# Shaping a nanobody against Sigma-70, region 4

The target is Sigma-70, region 4: MTSKEYLNQAYRLDKRIKADLEDVENLRALASSVSSPRFDIERVQTSRNHEASFVRSLTKIMDLEAKINDELTLLISLKEQMLEMISELENMDEQMVLRYRYLKNMTWEEIGRELHAGKTTIIRWHEKAIKNAVLPENPIWL

The starting nanobody, numbered sequentially along its chain: QVQLQESGGGLVQAGGSLRLSCAASGSTSGIVSSGWYRQAPGKQREFVAISAGRTTLYAGSVKGRFTISRDNAKNTVYLQMNSLEPEDTAVYYCNVFVGDTEYWGQGTQVTVSA

Predicted starting complex, target first:
């Protein structure tokens, strides 16, 4: 497991959280569609089937919400550990590149603007930062 | 590129209400999510609320009492906090994602007295 793989975990977890939030949206829309009773047709039988499907949809939504809460908690813990790792680097340019790249998810071009350096210089600093970085003793693995 | 300014914190008695605001300025097109986090003294920062697309999600400890909302015309996200308890005392931070890039505010203090 490399320092780069460890540091990339925050981006991957963030993407998972966003995907899970989209899944909640979709499930809530489905639950609203299923739970809307019709007053004019098949009210008795359709209502029982809609209620069962509604309960299953609510269970999925609740499970996914719990998962997202766990993911957000884990993301905070991971980013704190990453910041400790990055803070151990002696070179300030290397620290700032890793912070902007992995904690703020900035592109190389954006980092260059912030640090007043060309993209080639930023990538070189990143390569040095990765080589100099030391994984935490008990790294969080997703 | 994006700057966030929280406001609306302060001292309030238990059972009271506060509304926090987080105004985004700069390159704000492309905001995909907004959220609120809090950190009590001596504790880890914790999730409070998030708004992404049409989805809102709340931490269990605040669900039913807090409401996140947005005013897209003002690039402002709000946290309406009702039925406040002393355990809600913390520095509250907003964050946003513009695309994949995360931005944080400086935080605003909320203190709930018994």
């Amino acid at each position: 497991m490399t320092s780069k793989e460890y540091l990339n975990q925050a981006y991957r977890l963030d993407k998972r959280i966003k995907a899970d939030l989209e899944d909640v949206e979709n499930l809530r829309a489905l639950a609203s569609s299923v739970s809307s009773p019709r007053f004019d047709i098949e009210r008795v039988q359709t209502s029982r089937n809609h209620e069962a499907s509604f309960v299953r949809s609510l269970t999925k939504i609740m499970d996914l919400e719990a998962k997202i809460n766990d993911e957000l908690t884990l993301l905070i813990s991971l980013k704190e550990q990453m910041l400790e790792m990055i803070s151990e680097l002696e070179n300030m340019d290397e620290q700032m590149v890793l912070r902007y790249r992995y904690l703020k998810n900035m592109t190389w071009e954006e980092i260059g603007r912030e640090l007043h350096a060309g993209k080639t210089t930023i990538i070189r600093w990143h390569e040095k930062a990765i080589k100099n970085a030391v994984l935490p003793e008990n790294p969080i693995w997703l | 590129q994006v700057q966030l300014q929280e406001s609306g914190g302060g001292l309030v008695q238990a059972g009271g209400s506060l509304r926090l605001s987080c105004a985004a300025s700069g390159s704000t097109s492309g905001i995909v999510s907004s959220g609120w986090y809090r950190q009590a003294p001596g504790k880890q920062r914790e999730f409070v609320a998030i708004s992404a697309g049409r989805t809102t999600l709340y931490a269990g400890s605040v669900k039913g009492r807090f409401t996140i909302s947005r005013d897209n015309a003002k690039n402002t996200v709000y946290l309406q906090m009702n039925s406040l308890e002393p355990e809600d005392t913390a520095v509250y931070y907003c964050n946003v994602f513009v695309g994949d890039t995360e931005y944080w505010g400086q935080g605003t203090q909320v203190t709930v007295s018994a």

All structures and binding effects here, however plausible, are computed predictions rather than measurements.

## The CDR3 and CDR1 loops

Problem: Would F97R make the binder better than the incumbent, the best design so far?

Solution: Probably not; it looks far worse than the starting design. In CDR3, Phe97 rests against the target's Asp14 and Lys18. Arginine could pair with the aspartate, but the variant has no reliable modelled pose. Losing the ring and adding positive charge near Lys18 may both hurt.

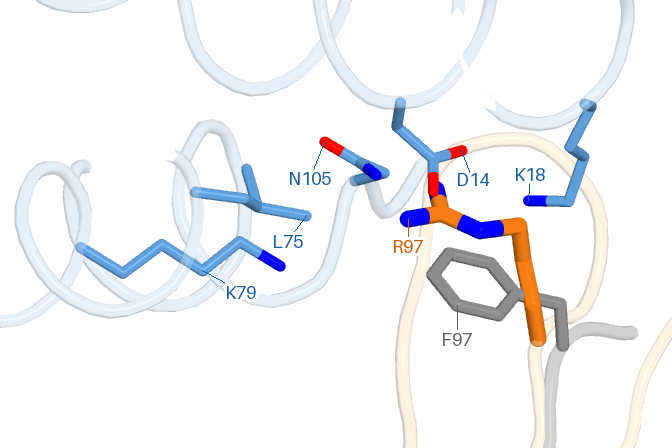
F97R is overlaid on the earlier pose, with the old side chain gray, the new one orange, and target residues including Asp14 and Lys18 blue. Each close-up shows one of several predicted models, with close polar atoms joined by dashes; only those that persist from model to model count as bonds in the text.

Problem: Comment on whether V32Q favours or disfavours binding to the target.

Solution: It is predicted to disfavour binding strongly. Val32, in CDR1, has no stable contact with the target, yet the glutamine variant cannot be placed with confidence. The contacts do not explain this.

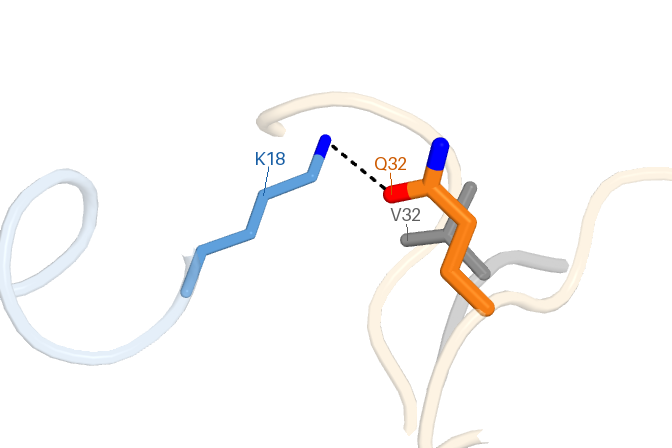
V32Q is shown with the target's Lys18.

Problem: Would swapping the incumbent for the variant with S33Y and T101H improve our hit?

Solution: No, a large setback is expected. The binder's Ser33 has no lasting target contact, while its Thr101 hydrogen-bonds to the backbone of the target's Asn105. With both enlarged, no convincing complex emerges, and either change could be responsible.

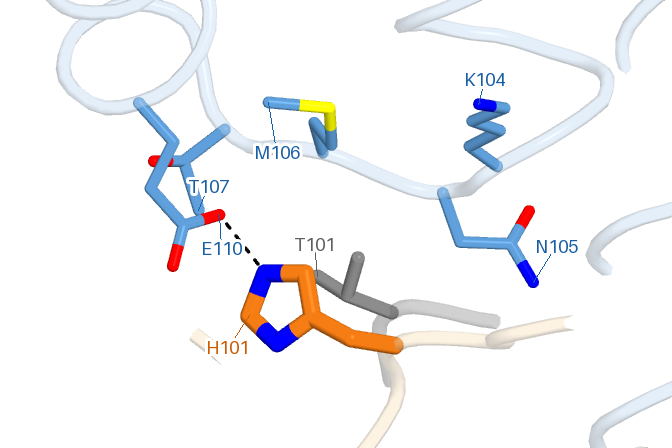
T101H appears beside the target's Lys104, Asn105 and Met106.

## CDR2 and the polar contacts of CDR3

Problem: After G53R and L57A, how well does this binder bind?

Solution: Probably much less well than before. In CDR2, Gly53 only grazes the target's Glu25, whereas Leu57 nestles against the target's Leu21, Glu65 and Ile68. The variant's placement is uncertain. Alanine may leave a hydrophobic gap, or arginine may fit poorly where glycine sat.

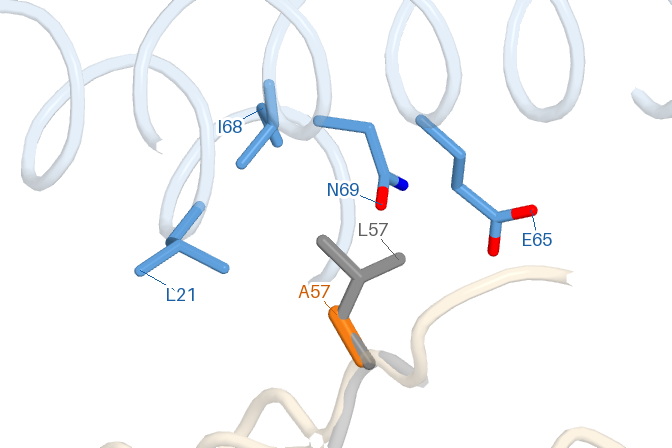
L57A is overlaid on the earlier pose near the target's Leu21, Glu65 and Ile68.

Problem: Does the variant with T55S and E102S bind less or more avidly than the incumbent?

Solution: Far less avidly, by prediction. The binder's Thr55 hydrogen-bonds to the target backbone at Leu21 and Glu25 and leans on Val24. The binder's Glu102 forms a salt bridge with the target's Lys79 and a backbone-to-backbone hydrogen bond with Lys104. The serines remove a methyl group and a negative charge, and either loss might explain why no dependable pose remains.

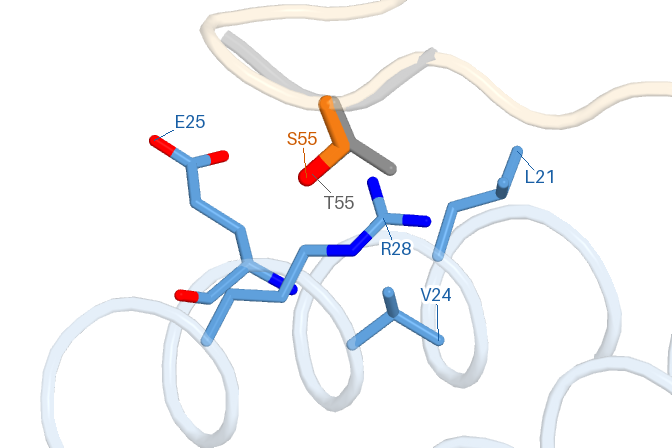
T55S is overlaid on the earlier pose near the target's Leu21, Val24 and Glu25.

Problem: Describe the change in predicted affinity resulting from D100A.

Solution: Predicted affinity falls steeply. The binder's Asp100 engages three target residues: Tyr11 through packing and a hydrogen bond, Lys15 through a salt bridge, and Asn105 through a hydrogen bond from its own backbone. Alanine leaves no trustworthy pose, suggesting that the carboxylate is an anchor.

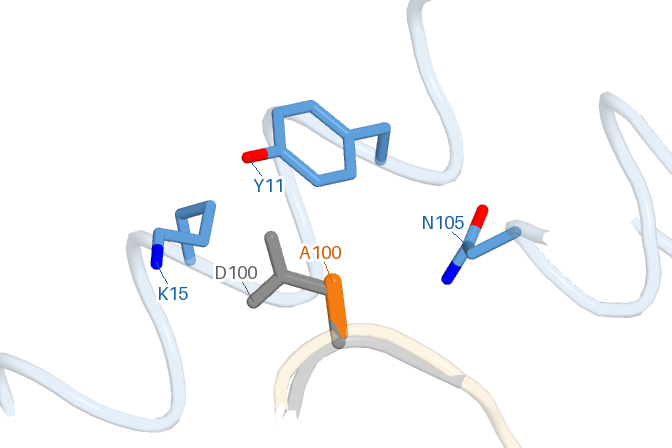
D100A is overlaid on the earlier pose near the target's Tyr11, Lys15 and Asn105.

Problem: Would T55N make the binder better?

Solution: Probably not; it looks far worse, and its position on the target is unresolved. Asparagine can hydrogen-bond, but its amide reaches farther than threonine's hydroxyl. It may be unable to meet the target backbone while also fitting against Val24.

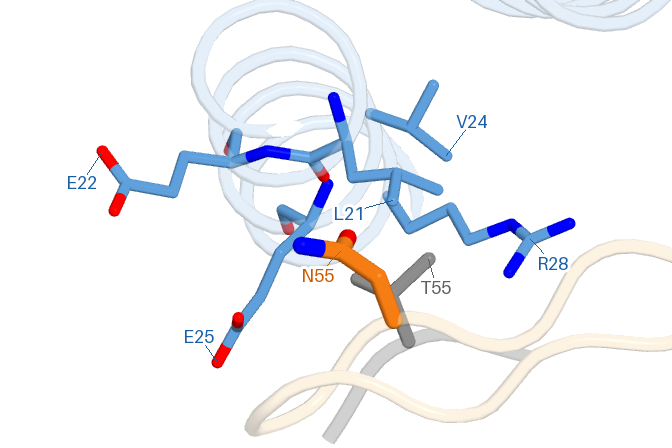
T55N is overlaid on the earlier pose near the target's Leu21, Val24 and Glu25.

Problem: Comment on whether T101Y favours or disfavours binding.

Solution: It strongly disfavours binding in the prediction. The binder's Thr101 sits close enough to hydrogen-bond with the target backbone at Asn105. Tyrosine yields no credible complex, perhaps because its ring is too bulky for so close an approach.

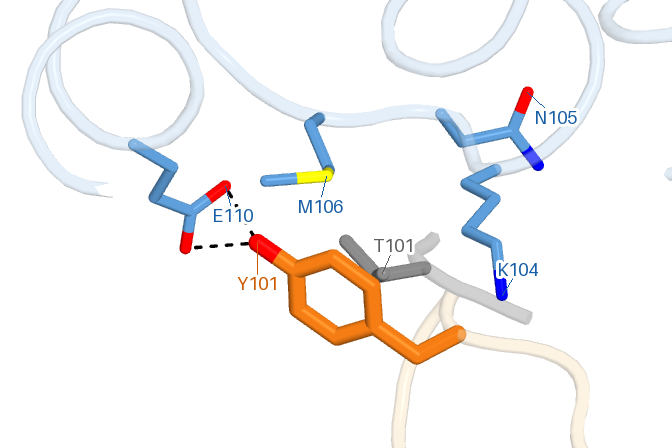
T101Y is shown with the target's Lys104, Asn105, Met106 and Glu110.

Problem: Would swapping the incumbent for the variant with A52M and R54K improve our hit?

Solution: Yes, an improvement is predicted. The binder's Ala52 only brushes the target's Leu21 and Glu25, but Met52 lies against Lys18, Leu21 and Glu22 on that helix. Meanwhile, the binder's Arg54 salt bridge to Glu25 gives way to packing by Lys54. Flexible methionine plausibly suits the leucine and the hydrocarbon stems of its charged neighbours, although neither change is tested alone. Both carry forward in the new incumbent.

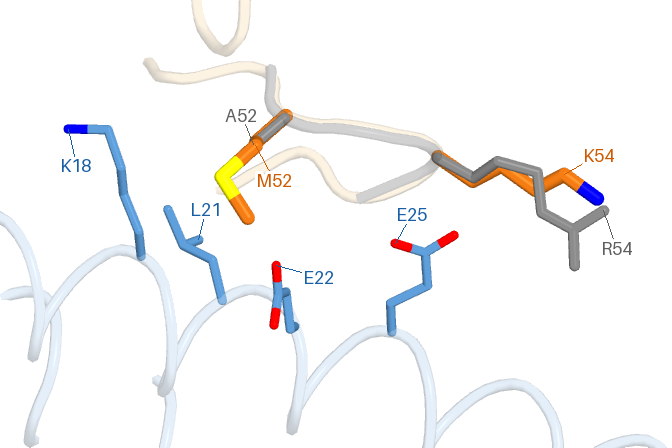
A52M and R54K are shown with the target's Lys18, Leu21, Glu22 and Glu25.

Problem: After T101Q, how well does this binder bind?

Solution: Probably much less well than before. In the new incumbent, Thr101 only skims the target's Lys104, Asn105, Met106 and Glu110, yet glutamine leaves the pose in doubt. Such light contacts explain little, though every replacement tried here is larger than threonine, hinting at limited room.

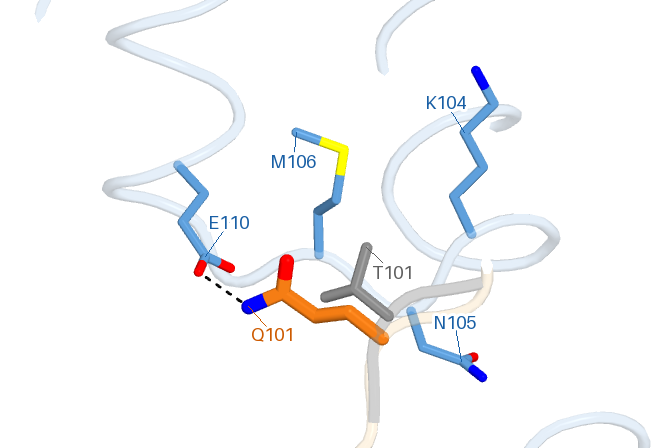
T101Q appears beside the target's Lys104, Asn105, Met106 and Glu110.

## CDR2 around the target's Glu25

Problem: Can you tell whether the G53K variant binds less or more avidly than the incumbent?

Solution: It is expected to bind far less avidly. The binder shifts, trading Gly53's faint contact with the target's Glu25 for Lys53's faint contact with the target's Met62. Its framework Gln44 stops packing against the target's Glu80, and its Thr55 loses the hydrogen bond to the Glu25 backbone. The loop may need glycine's small size or flexibility, which would also fit the earlier variant containing G53R.

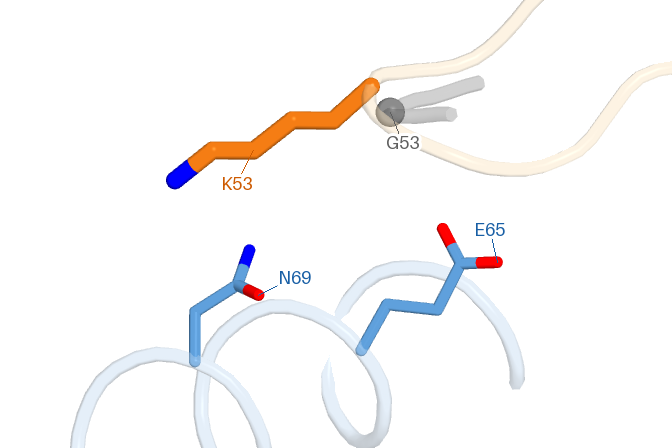
G53K is shown near the target's Glu65 and Asn69, with the old binder overlaid on the new pose.

Problem: Describe the change in predicted affinity from T55N, now that the binder carries Met52 and Lys54.

Solution: Predicted affinity falls sharply again. The incumbent's Thr55 still touches the target's Val24 and hydrogen-bonds to the Glu25 backbone, while asparagine gives no reliable arrangement. The altered neighbours apparently do not relax the preference for threonine.

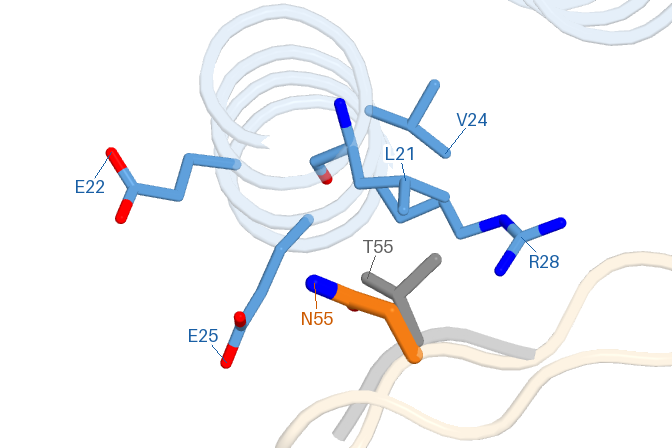
T55N is overlaid on the earlier pose beside the target's Val24, Glu25 and Arg28.

Problem: Would T55K make the binder better?

Solution: Probably not; it looks far worse, with no clear bound position. The target's Glu25 might seem to invite a lysine, but the binder's Thr55 bonds to that residue's backbone. A long, charged chain is probably a poor substitute for a hydroxyl held so close.

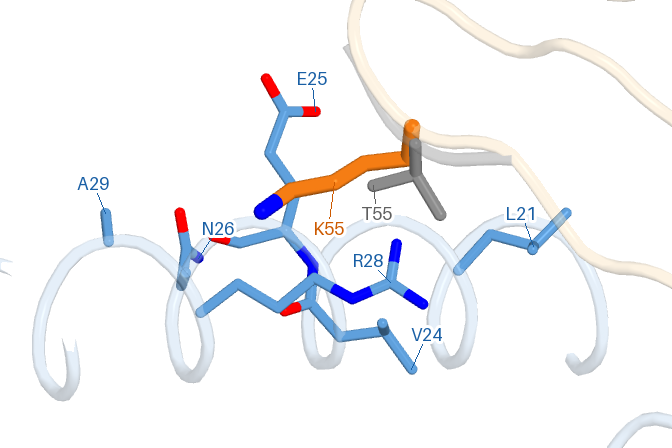
T55K is overlaid on the earlier pose near the target's Val24, Glu25 and Arg28.

## The target's Asp14 and Leu21 patches

Problem: Comment on whether F97Y favours or disfavours binding.

Solution: It favours binding, as modelled. The binder's Tyr97 keeps phenylalanine's packing against the target's Asp14 and Lys18 and adds a hydrogen bond to Asp14. The gain likely comes from offering the carboxylate a donor while preserving the ring. F97Y joins A52M and R54K in the incumbent.

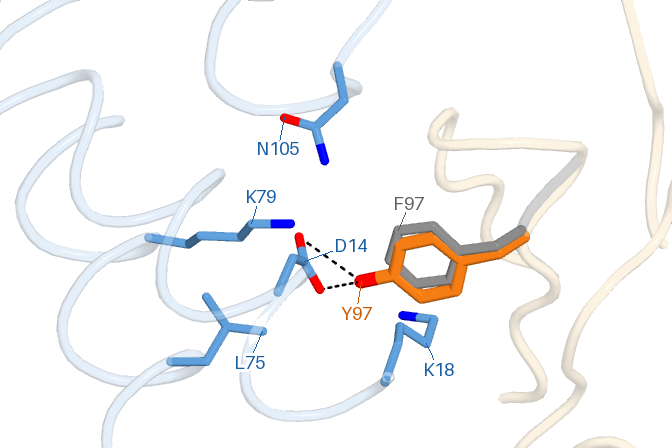
F97Y is shown with the target's Asp14, Lys18 and Lys79.

Problem: Would swapping the incumbent for the variant with L57H and Y97R improve our hit?

Solution: No, the prediction is a large setback. The binder's His57 keeps leucine's contacts with the target's Glu65 and Ile68 and hydrogen-bonds to Asn69 and the Glu65 backbone, but loses Leu21. The binder's Arg97 exchanges tyrosine's packing and hydrogen bond for a salt bridge to the target's Asp14, placing positive charge near the target's Lys79.

Elsewhere, the binder loses its Gln44 hydrogen bond to the target's Glu80, and its Phe47 and Lys54 stop packing against the target's Asn69 and Glu25, respectively. The new polar bonds seem not to repay the lost contacts and likely repulsion, though the two changes cannot be judged separately.

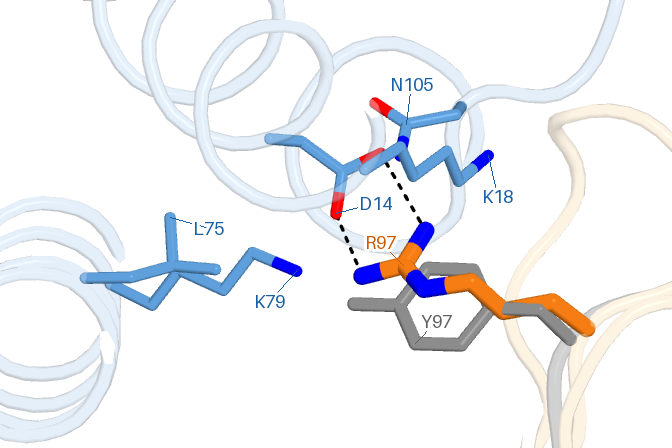
Y97R appears with the target's Asp14, Lys18 and Lys79.

Problem: After T55L and L57V, how well does this binder bind?

Solution: Probably far less well than before. The binder's Leu55 spreads across the target's Leu21, Val24, Glu25 and Arg28 but lacks threonine's hydrogen bond. Its shorter Val57 retains Leu21 while losing the target's Glu65 and Ile68.

The binder gains a hydrogen bond from Gln1 to the target's Glu114, but loses those from Gln44 to the target's Glu80 and from the Lys54 backbone to Glu25. Its Met52 also parts from the target's Lys18. Together, the changes appear to disturb the wider fit, and neither is kept.

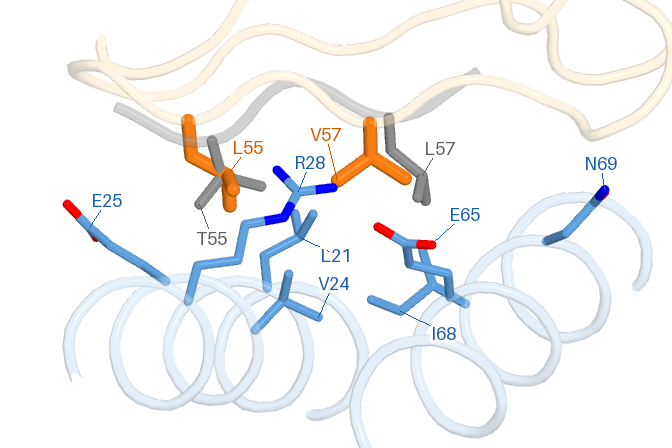
T55L and L57V are shown with the target's Leu21, Val24, Glu25, Glu65 and Ile68.

## The whole interface

The best design carries A52M, R54K and F97Y. It is predicted to be far better than the start, and its interface is modelled with confidence.

Its sequence is: QVQLQESGGGLVQAGGSLRLSCAASGSTSGIVSSGWYRQAPGKQREFVAISMGKTTLYAGSVKGRFTISRDNAKNTVYLQMNSLEPEDTAVYYCNVYVGDTEYWGQGTQVTVSA

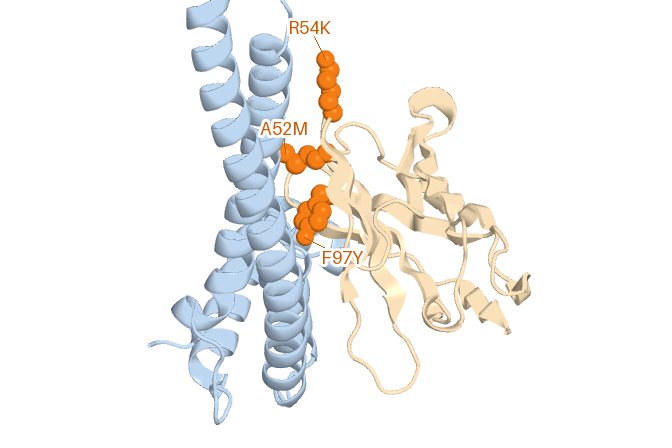
The final complex shows the target in pale blue and the binder in pale orange, with the A52M, R54K and F97Y side chains as orange spheres.

In CDR3, the predictions favour an aromatic ring with a hydrogen-bond donor at position 97, facing the target's Asp14 and Lys18. They also favour aspartate at 100 for the target's Tyr11 and Lys15, and compact threonine at 101. Glutamate at 102 complements the target's Lys79, although its contribution is never isolated.

In CDR2, they favour methionine at 52 together with lysine at 54, glycine at 53, and threonine at 55, which combines close packing with a bond to the target backbone. Leucine at 57 spans the target's Leu21 and Ile68 and seems worth keeping, though it is only ever replaced alongside another change.

The binder's remaining contacts are untested. Its Tyr37, Phe47 and Ile50 cover the target's hydrophobic Ile76, Leu72 and Leu21, respectively, while its Gln44, Lys63 and Thr56 backbone supply polar links.

The predictions argue against glutamine at binder position 32, long basic residues at 53, arginine at 97, larger side chains at 55 or 101, and removing the acid at 100. Overall, they favour adding contacts while preserving the existing packing and the bonds to the target backbone.